# Interface edits in a nanobody against an AraC-type domain

The target is an AraC-type arabinose-binding/dimerisation domain-containing protein.

Target sequence: MRWDELRGSREDRPTLMIKKLIRFLGCVVQIHKFAAADREGCFHTHPAWALRVVLWGGYVEETGCGRWRVWFPGRIGIVRPSYEHRIAGLMNGKSSWSLWVRGPKVAPIKLRGY

Starting nanobody, numbered sequentially rather than by an antibody scheme: DVQLVESGGGLVQPGGSLRLSCAYSGSVRNILLMDWYRQAPGKERELVAGILFKDYNGADSTNYADSVKGRFTISRDSAKNTVYLQMNSLKPEDTAVYYCNALAFGGSPPYAYWGQGTQVTVSS

Predicted starting complex, target first:
């Protein structure tokens, strides 16, 4: 599979891989693969409102205020652009796969600790 | 299933130290993370510290509430199946029941397990 975007807080490998599937009405339906955890202290925000749906694997995120949140297969949530987090860990050390429905971009991504 | 047993609570003077232990047993390979919470009388239960278990080749990640940073340290001894909370420079506001919590996978969603709690009292 060819990936459209590679992102991450790590110098040695991407933490997030993105494949864009469908674009309509300013929205983009994406597959997200979390392949590694973000470095400790490296947080980011989002460019748009989005819907996330975990399909396989699972991950633990750390919020900007220092809370763990666990995302497991079947969990659905809405992401606000200002939501600050990092991927702190992957369940069983394996990649986690999510469906991501991104709305129109309304904000820059802000990075902290990079 | 995971079982948790806390110990190490007690009465201590301000400025003193205590080390809490949380022994975990059962399906320990399924544990994703463990947290310490505390609840003071009349207050909501609050997160104190957490430790995210890495795979056997990685280092654990830790986090802390702002009120305890620099004074409390969470750690794990995997050979003893025990998570510790070292509490230094204790203050009266640290008085609470401290609970150990483990979040374990084994299905979807993961299950949370709680210990019975151990009392910590900081008083002159």
């Amino acid at each position: 599979m060819r990936w459209d975007e590679l992102r991450g807080s790590r110098e040695d490998r991407p933490t997030l891989m993105i494949k864009k599937l469908i674009r309509f009405l300013g929205c983009v339906v994406q597959i997200h693969k979390f392949a590694a955890a973000d470095r400790e202290g490296c947080f980011h925000t989002h460019p748009a409102w989005a819907l996330r749906v975990v399909l396989w694997g699972g991950y633990v995120e750390e919020t900007g205020c220092g809370r763990w949140r666990v995302w497991f297969p079947g969990r659905i949530g809405i992401v606000r652009p200002s939501y600050e987090h990092r991927i702190a860990g992957l369940m069983n050390g394996k990649s986690s796969w999510s469906l991501w429905v991104r709305g129109p971009k309304v904000a820059p991504i802000k990075l902290r600790g990079y | 299933d995971v079982q948790l047993v806390e110990s190490g609570g007690g009465l201590v003077q301000p400025g003193g130290s205590l080390r809490l232990s949380c022994a975990y047993s059962g399906s320990v390979r399924n544990i994703l993370l463990m947290d310490w919470y505390r609840q003071a009388p009349g207050k909501e239960r609050e997160l104190v510290a957490g430790i995210l278990f890495k795979d056997y080749n990685g280092a654990d990640s830790t986090n802390y509430a702002d009120s305890v940073k620099g004074r409390f340290t969470i750690s794990r001894d995997s050979a003893k199946n025990t998570v510790y909370l070292q509490m230094n420079s204790l203050k009266p506001e640290d008085t609470a029941v401290y609970y150990c919590n483990a979040l374990a996978f084994g299905g979807s969603p993961p299950y949370a397990y709680w210990g019975q709690g151990t009392q910590v009292t900081v008083s002159s």

All structures and binding effects described here are computed predictions, not measurements.

## Asp35Val and Pro109Tyr

With Asp35Val in CDR1 and Pro109Tyr in CDR3, the nanobody is predicted to be a much poorer binder than the starting design, which remains the current lead. Before the edits, binder Asp35 grazes target Trp68 and binder Pro109 rests against target Phe72. Valine removes a charge, while tyrosine replaces a compact, rigid residue with a bulky one. The variant cannot be placed reliably on the target, and either edit could be responsible.

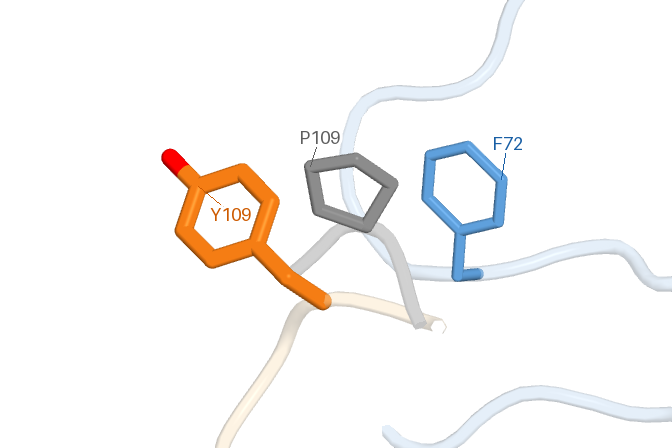
Pro109Tyr laid onto the earlier pose near target Phe72, with the old side chain gray, the new one orange and the target residue blue. Only one of the repeated predictions is pictured each time, with dashes for its possible hydrogen bonds; the description keeps to bonds found in a majority of the models.

## Pro110Leu

The Pro110Leu variant, edited in CDR3, is expected to show weaker binding than the current lead. Binder Pro110 lies against target Phe72, whereas the leucine design has no dependable pose. Proline restrains the backbone and fits well against aromatic rings, so leucine may sacrifice loop shape or fit despite being hydrophobic. The proline stays.

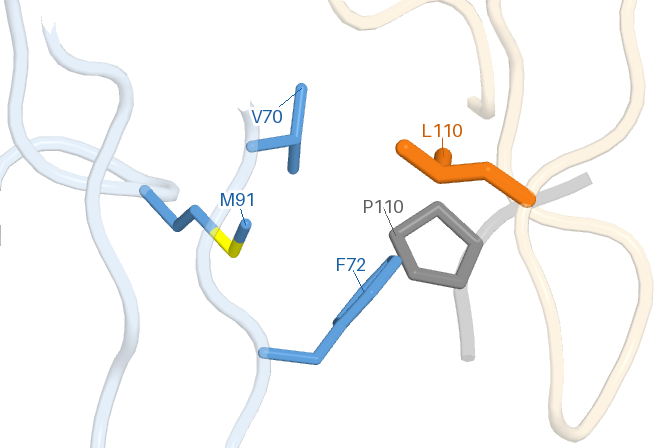
Pro110Leu with target Val70, Phe72 and Met91.

## Gly50Asn and Ser108Gly

In this model, Gly50Asn in CDR2 and Ser108Gly in CDR3 appear to leave the nanobody worse at binding the target. Binder Gly50 only brushes target Trp68, and binder Ser108 hydrogen bonds to the backbone of target Pro73. Asparagine may crowd the tryptophan, and glycine removes a hydroxyl group and may loosen the loop. The new pose is uncertain, the two effects cannot be separated, and the pair is dropped.

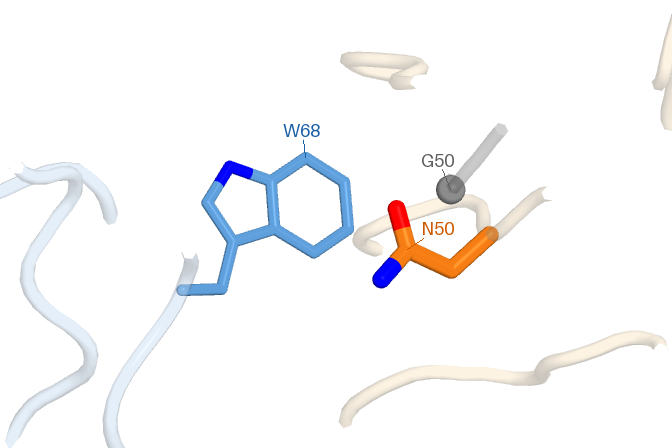
Gly50Asn beside target Trp68.

## Pro109Asn

The predicted outcome of Pro109Asn in CDR3 is a loss of binding, so the current lead stands. Binder Pro109 meets target Phe72 in that lead, but no trustworthy pose emerges with asparagine. A polar, more flexible residue is plausibly a poor substitute while this position lies against an aromatic ring.

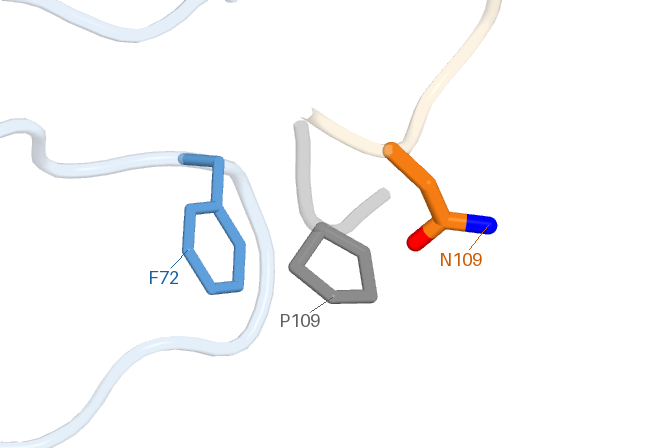
Pro109Asn beside target Phe72.

## Leu33Phe

The computed effect of Leu33Phe in CDR1, judged against the current lead, is an improvement in binding. Binder Leu33 contacts only target Trp68, whereas Phe33 also reaches target Val60 and Val70. The larger, flat ring probably covers this hydrophobic strand surface more fully.

Neighboring contacts shift as well. Binder Phe105 gains contact with target Phe72 as binder Pro109 loses it, binder Leu32 leaves target Val60, and binder Ser108 gives up its hydrogen bond to target Pro73. This design becomes the current lead.

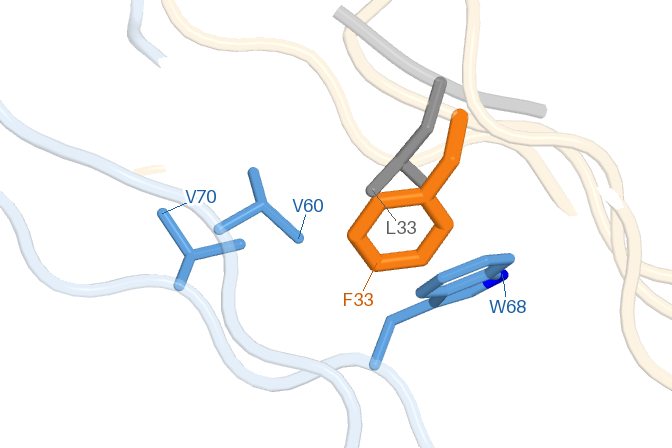
Leu33Phe with target Val60, Trp68 and Val70.

## Leu52Phe and Phe105Leu

Leu52Phe in CDR2 with Phe105Leu in CDR3 is predicted to make a far poorer binder than the current lead. Binder Leu52 sits against target Val60, Trp68 and Ala88, and binder Phe105 against target Phe72 and Met91. The variant has no reliable pose to inspect. A ring may be too large at position 52, and leucine may cover too little surface at 105. Neither edit is kept.

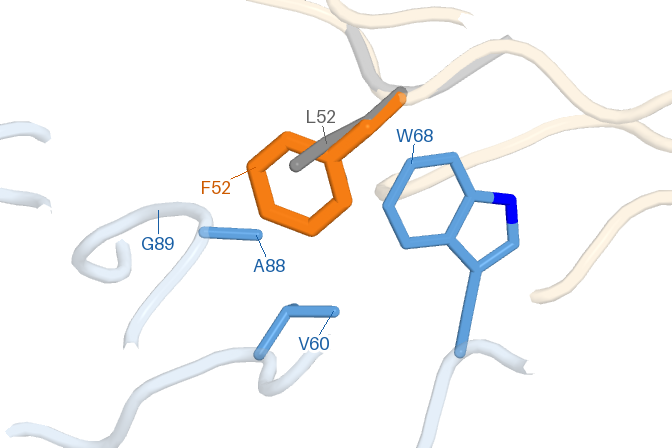
Leu52Phe laid onto the earlier pose, with target Val60, Trp68, Ala88 and Gly89.

## Gly50Ile and Lys54Ser

The variant with Gly50Ile and Lys54Ser, both in CDR2, is expected to bind much more weakly than the current lead. Binder Lys54 lies near the like-charged target Arg86 but also hydrogen bonds to the backbone of target Ala88. Serine would relieve the repulsion, possibly at the cost of that bond, while isoleucine adds a branched side chain where binder Gly50 skims target Trp68. The new contacts cannot be established, and both edits are discarded.

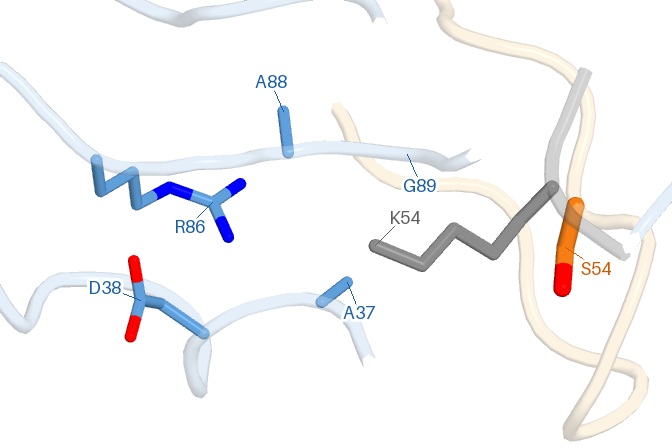
Lys54Ser laid onto the earlier pose, with target Ala37, Asp38, Arg86, Ala88 and Gly89.

## Phe105Tyr

In this model, Phe105Tyr in CDR3 appears to leave the nanobody no better or worse at binding. Binder Tyr105 keeps the contact with target Met91 but loses target Phe72, which binder Pro109 touches again. These changes may offset each other, and the added hydroxyl seems to be tolerated. The current lead is unchanged.

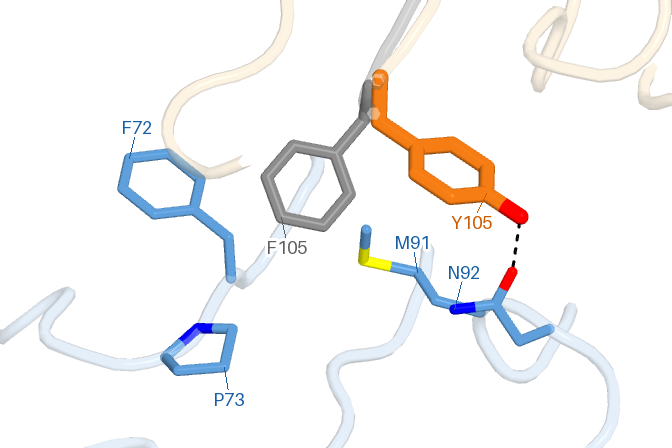
Phe105Tyr with target Phe72, Pro73, Met91 and Asn92.

## Tyr56Asn and Ser108Gly

The expected outcome of Tyr56Asn in CDR2 with Ser108Gly in CDR3 is a gain in binding. Neither position holds a consistent target contact before or after, so direct contacts do not explain the result. Binder Ser61, in the framework, newly meets target Trp68, which may reflect a small shift in how the nanobody sits. Neither edit can be credited alone, and both pass into the current lead.

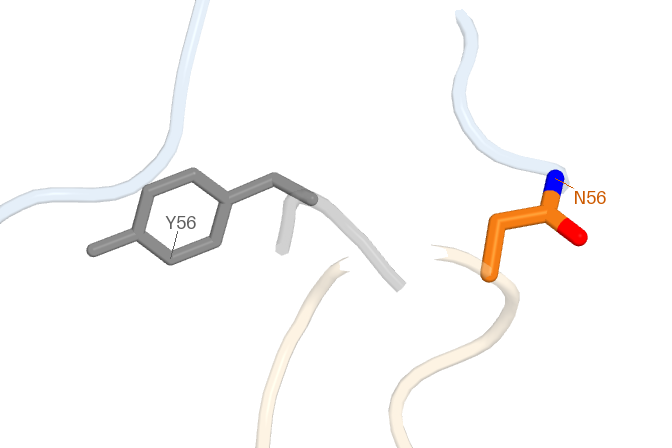
Tyr56Asn with the old binder laid onto the new pose and no target residue close enough to draw.

## Phe33Lys

The modeled effect of Phe33Lys in CDR1, relative to the current lead, is a large reduction in binding. Binder Phe33 covers target Val60, Trp68 and Val70, and the lysine design finds no convincing pose. Lysine probably both removes the ring's packing and brings a charge onto a nonpolar patch, where shedding water is costly. Phe33 is retained.

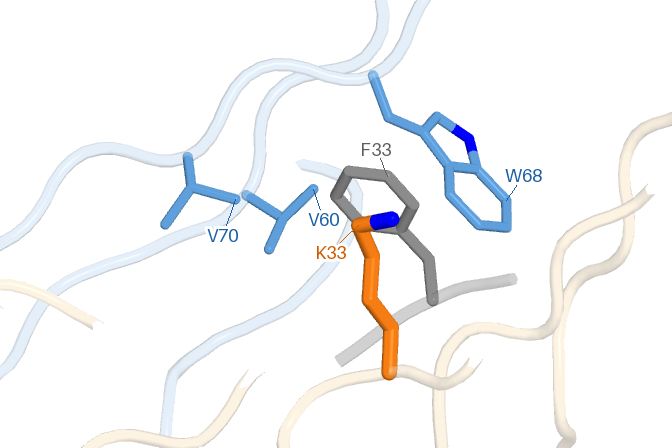
Phe33Lys with target Val60, Trp68 and Val70.

## Phe33Asp and Phe105Leu

Carrying Phe33Asp in CDR1 and Phe105Leu in CDR3, the nanobody is predicted to be a much poorer binder than the current lead. The edits remove the rings facing target Val60, Trp68 and Val70 and target Phe72 and Met91, respectively, and the pose becomes uncertain. Short, charged aspartate seems as ill suited to position 33 as lysine, although Phe105Leu may share the blame. Neither is carried forward.

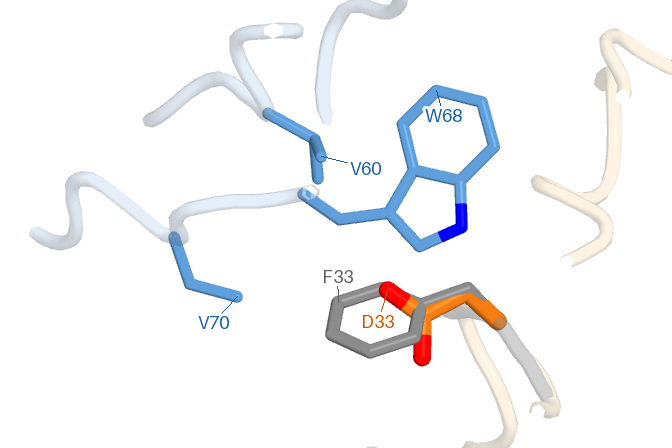
Phe33Asp laid onto the earlier pose, with target Val60, Trp68 and Val70.

## Phe105Leu

The variant with Phe105Leu alone is expected to show weaker binding than the current lead. In CDR3, binder Leu105 still touches target Met91 but no longer reaches target Phe72. Phe105Tyr loses the same contact without a predicted penalty, but it keeps a ring and binder Pro109 takes over at Phe72. Leucine may suffer from offering less surface with no such compensation, and it is not adopted.

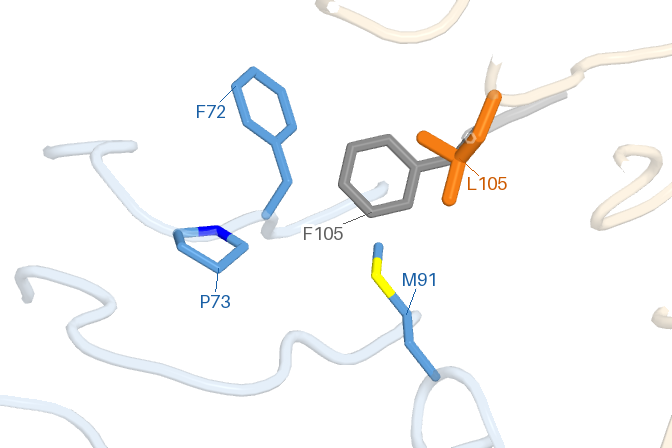
Phe105Leu with target Phe72, Pro73 and Met91.

## Phe33Tyr and Gly50Tyr

In this model, Phe33Tyr in CDR1 and Gly50Tyr in CDR2 appear to leave the nanobody far worse at binding. Both positions adjoin target Trp68, binder Phe33 closely and binder Gly50 marginally. A hydroxyl at 33 may be buried without a partner, and a ring at 50 may not fit. No reliable pose distinguishes these possibilities, and the current lead stands.

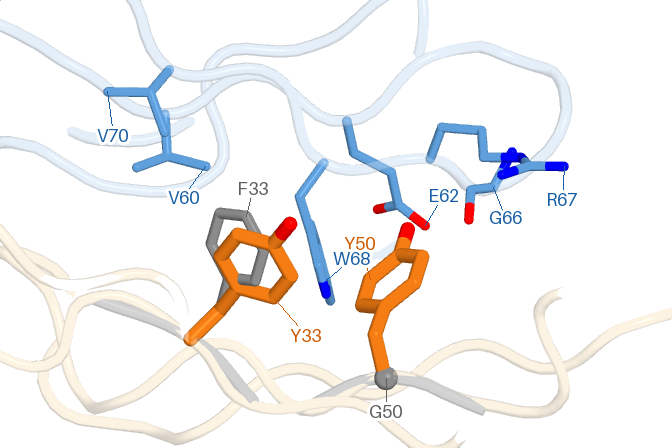
Phe33Tyr and Gly50Tyr laid onto the earlier pose, with target Val60, Glu62, Gly66, Arg67, Trp68 and Val70.

## Leu32Ile and Ile51Val

The predicted outcome of Leu32Ile in CDR1 with Ile51Val in CDR2 is a large loss of binding. Binder Leu32 contacts target Val70 and Met91, whereas Ile32 keeps only Val70, and binder Phe33 also loses target Val60. Position 51 just grazes target Trp68 with either side chain. Branching nearer the backbone at 32, or reduced bulk at 51, may disturb a closely fitted surface even though both edits are conservative. Both are dropped.

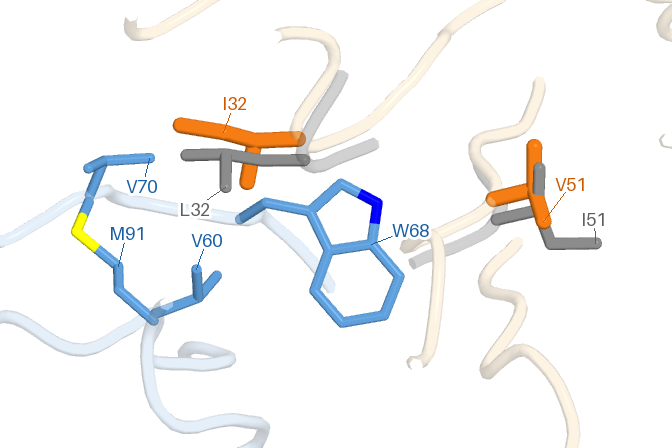
Leu32Ile and Ile51Val with target Val60, Trp68, Val70 and Met91.

## Gly50Leu and Leu52Glu

Judged against the current lead, the computed effect of Gly50Leu and Leu52Glu in CDR2 is a sharp reduction in binding. Glutamate puts a charge where binder Leu52 meets target Val60, Trp68 and Ala88, and leucine at 50 adds bulk beside the same tryptophan. Either could disrupt nonpolar packing, but the variant's placement is too uncertain to tell. Neither edit is retained.

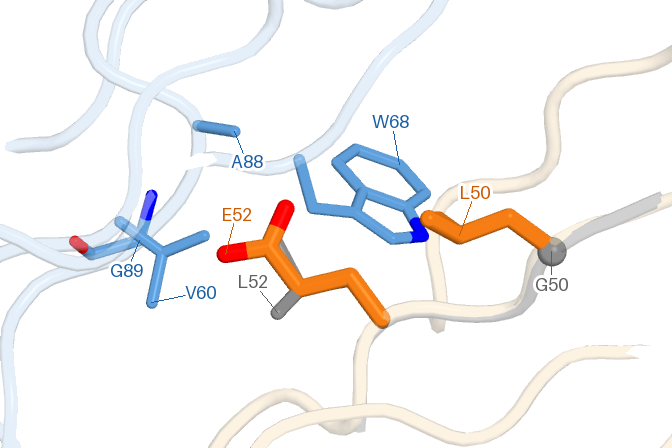
Leu52Glu and Gly50Leu laid onto the earlier pose, with target Val60, Trp68, Ala88 and Gly89.

## Phe105Tyr and Pro109Arg

Phe105Tyr and Pro109Arg, both in CDR3, are predicted to give a better binder than the current lead, and both are kept. Binder Tyr105 preserves the contacts with target Phe72 and Met91, while binder Phe33 loses target Val70. Position 109 has no persistent target contact before or after, which may be why proline is now replaceable. The contacts do not explain the gain. Phe105Tyr alone is neutral in an earlier lead, suggesting a role for arginine or for the combination.

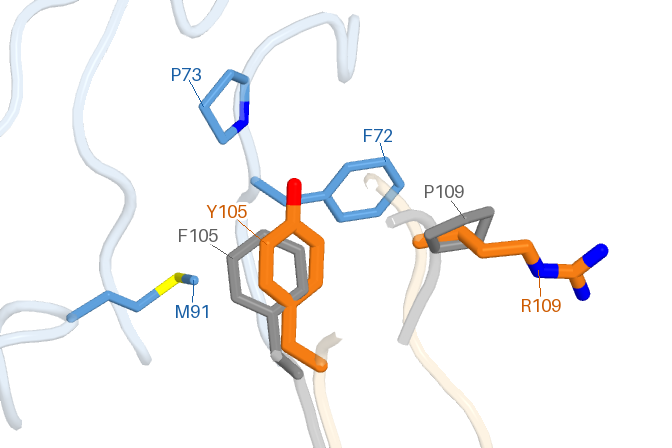
Phe105Tyr and Pro109Arg with target Phe72, Pro73 and Met91.

## The resulting nanobody

The best design overall carries Leu33Phe, Tyr56Asn, Phe105Tyr, Ser108Gly and Pro109Arg. It is predicted to bind far better than the starting design, and its interface is modeled with confidence.

Final sequence: DVQLVESGGGLVQPGGSLRLSCAYSGSVRNILFMDWYRQAPGKERELVAGILFKDNNGADSTNYADSVKGRFTISRDSAKNTVYLQMNSLKPEDTAVYYCNALAYGGGRPYAYWGQGTQVTVSS

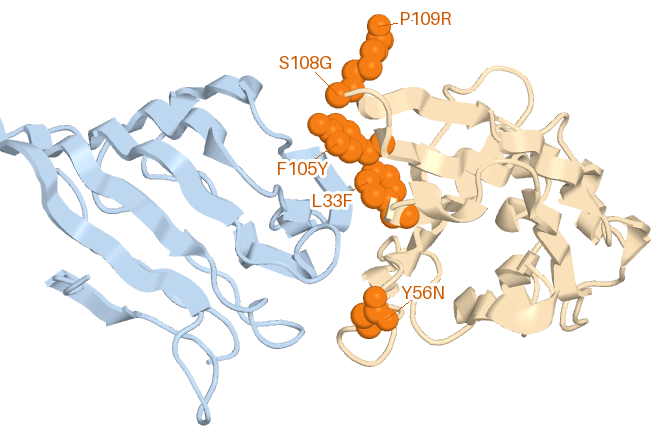
The whole final complex, with the target pale blue, the binder pale orange and side chains that differ from the start as orange spheres.

## What this target wants from a binder

The predictions favor close hydrophobic coverage of target Val60, Trp68 and Val70, supplied by binder Leu32, Phe33, Leu52 and Leu103. At position 33, phenylalanine is preferred to leucine and strongly preferred to lysine. At the target's loops, they favor an aromatic residue at binder position 105, against Phe72 and Met91, and proline at 110, against Phe72 and nearby Val70.

Polar contacts complete the final model, though no edit tests them in isolation. Binder Asp35 hydrogen bonds to target Trp68, and binder Lys54 forms a salt bridge with target Glu40 and a hydrogen bond to the Ala88 backbone. From the binder's framework, Ser61 hydrogen bonds to target Glu40 and Arg86, Asn63 does so to target Glu62 and the Gly66 backbone, and Leu47 rests on target Arg67.

The predictions argue against charge at binder position 33, leucine at 105 or 110, and asparagine at 109 while that position touches the target. On the weaker evidence of paired edits, they also discourage enlarging Gly50, placing a ring or charge at 52, and assuming that conservative swaps at 32 and 51 are harmless.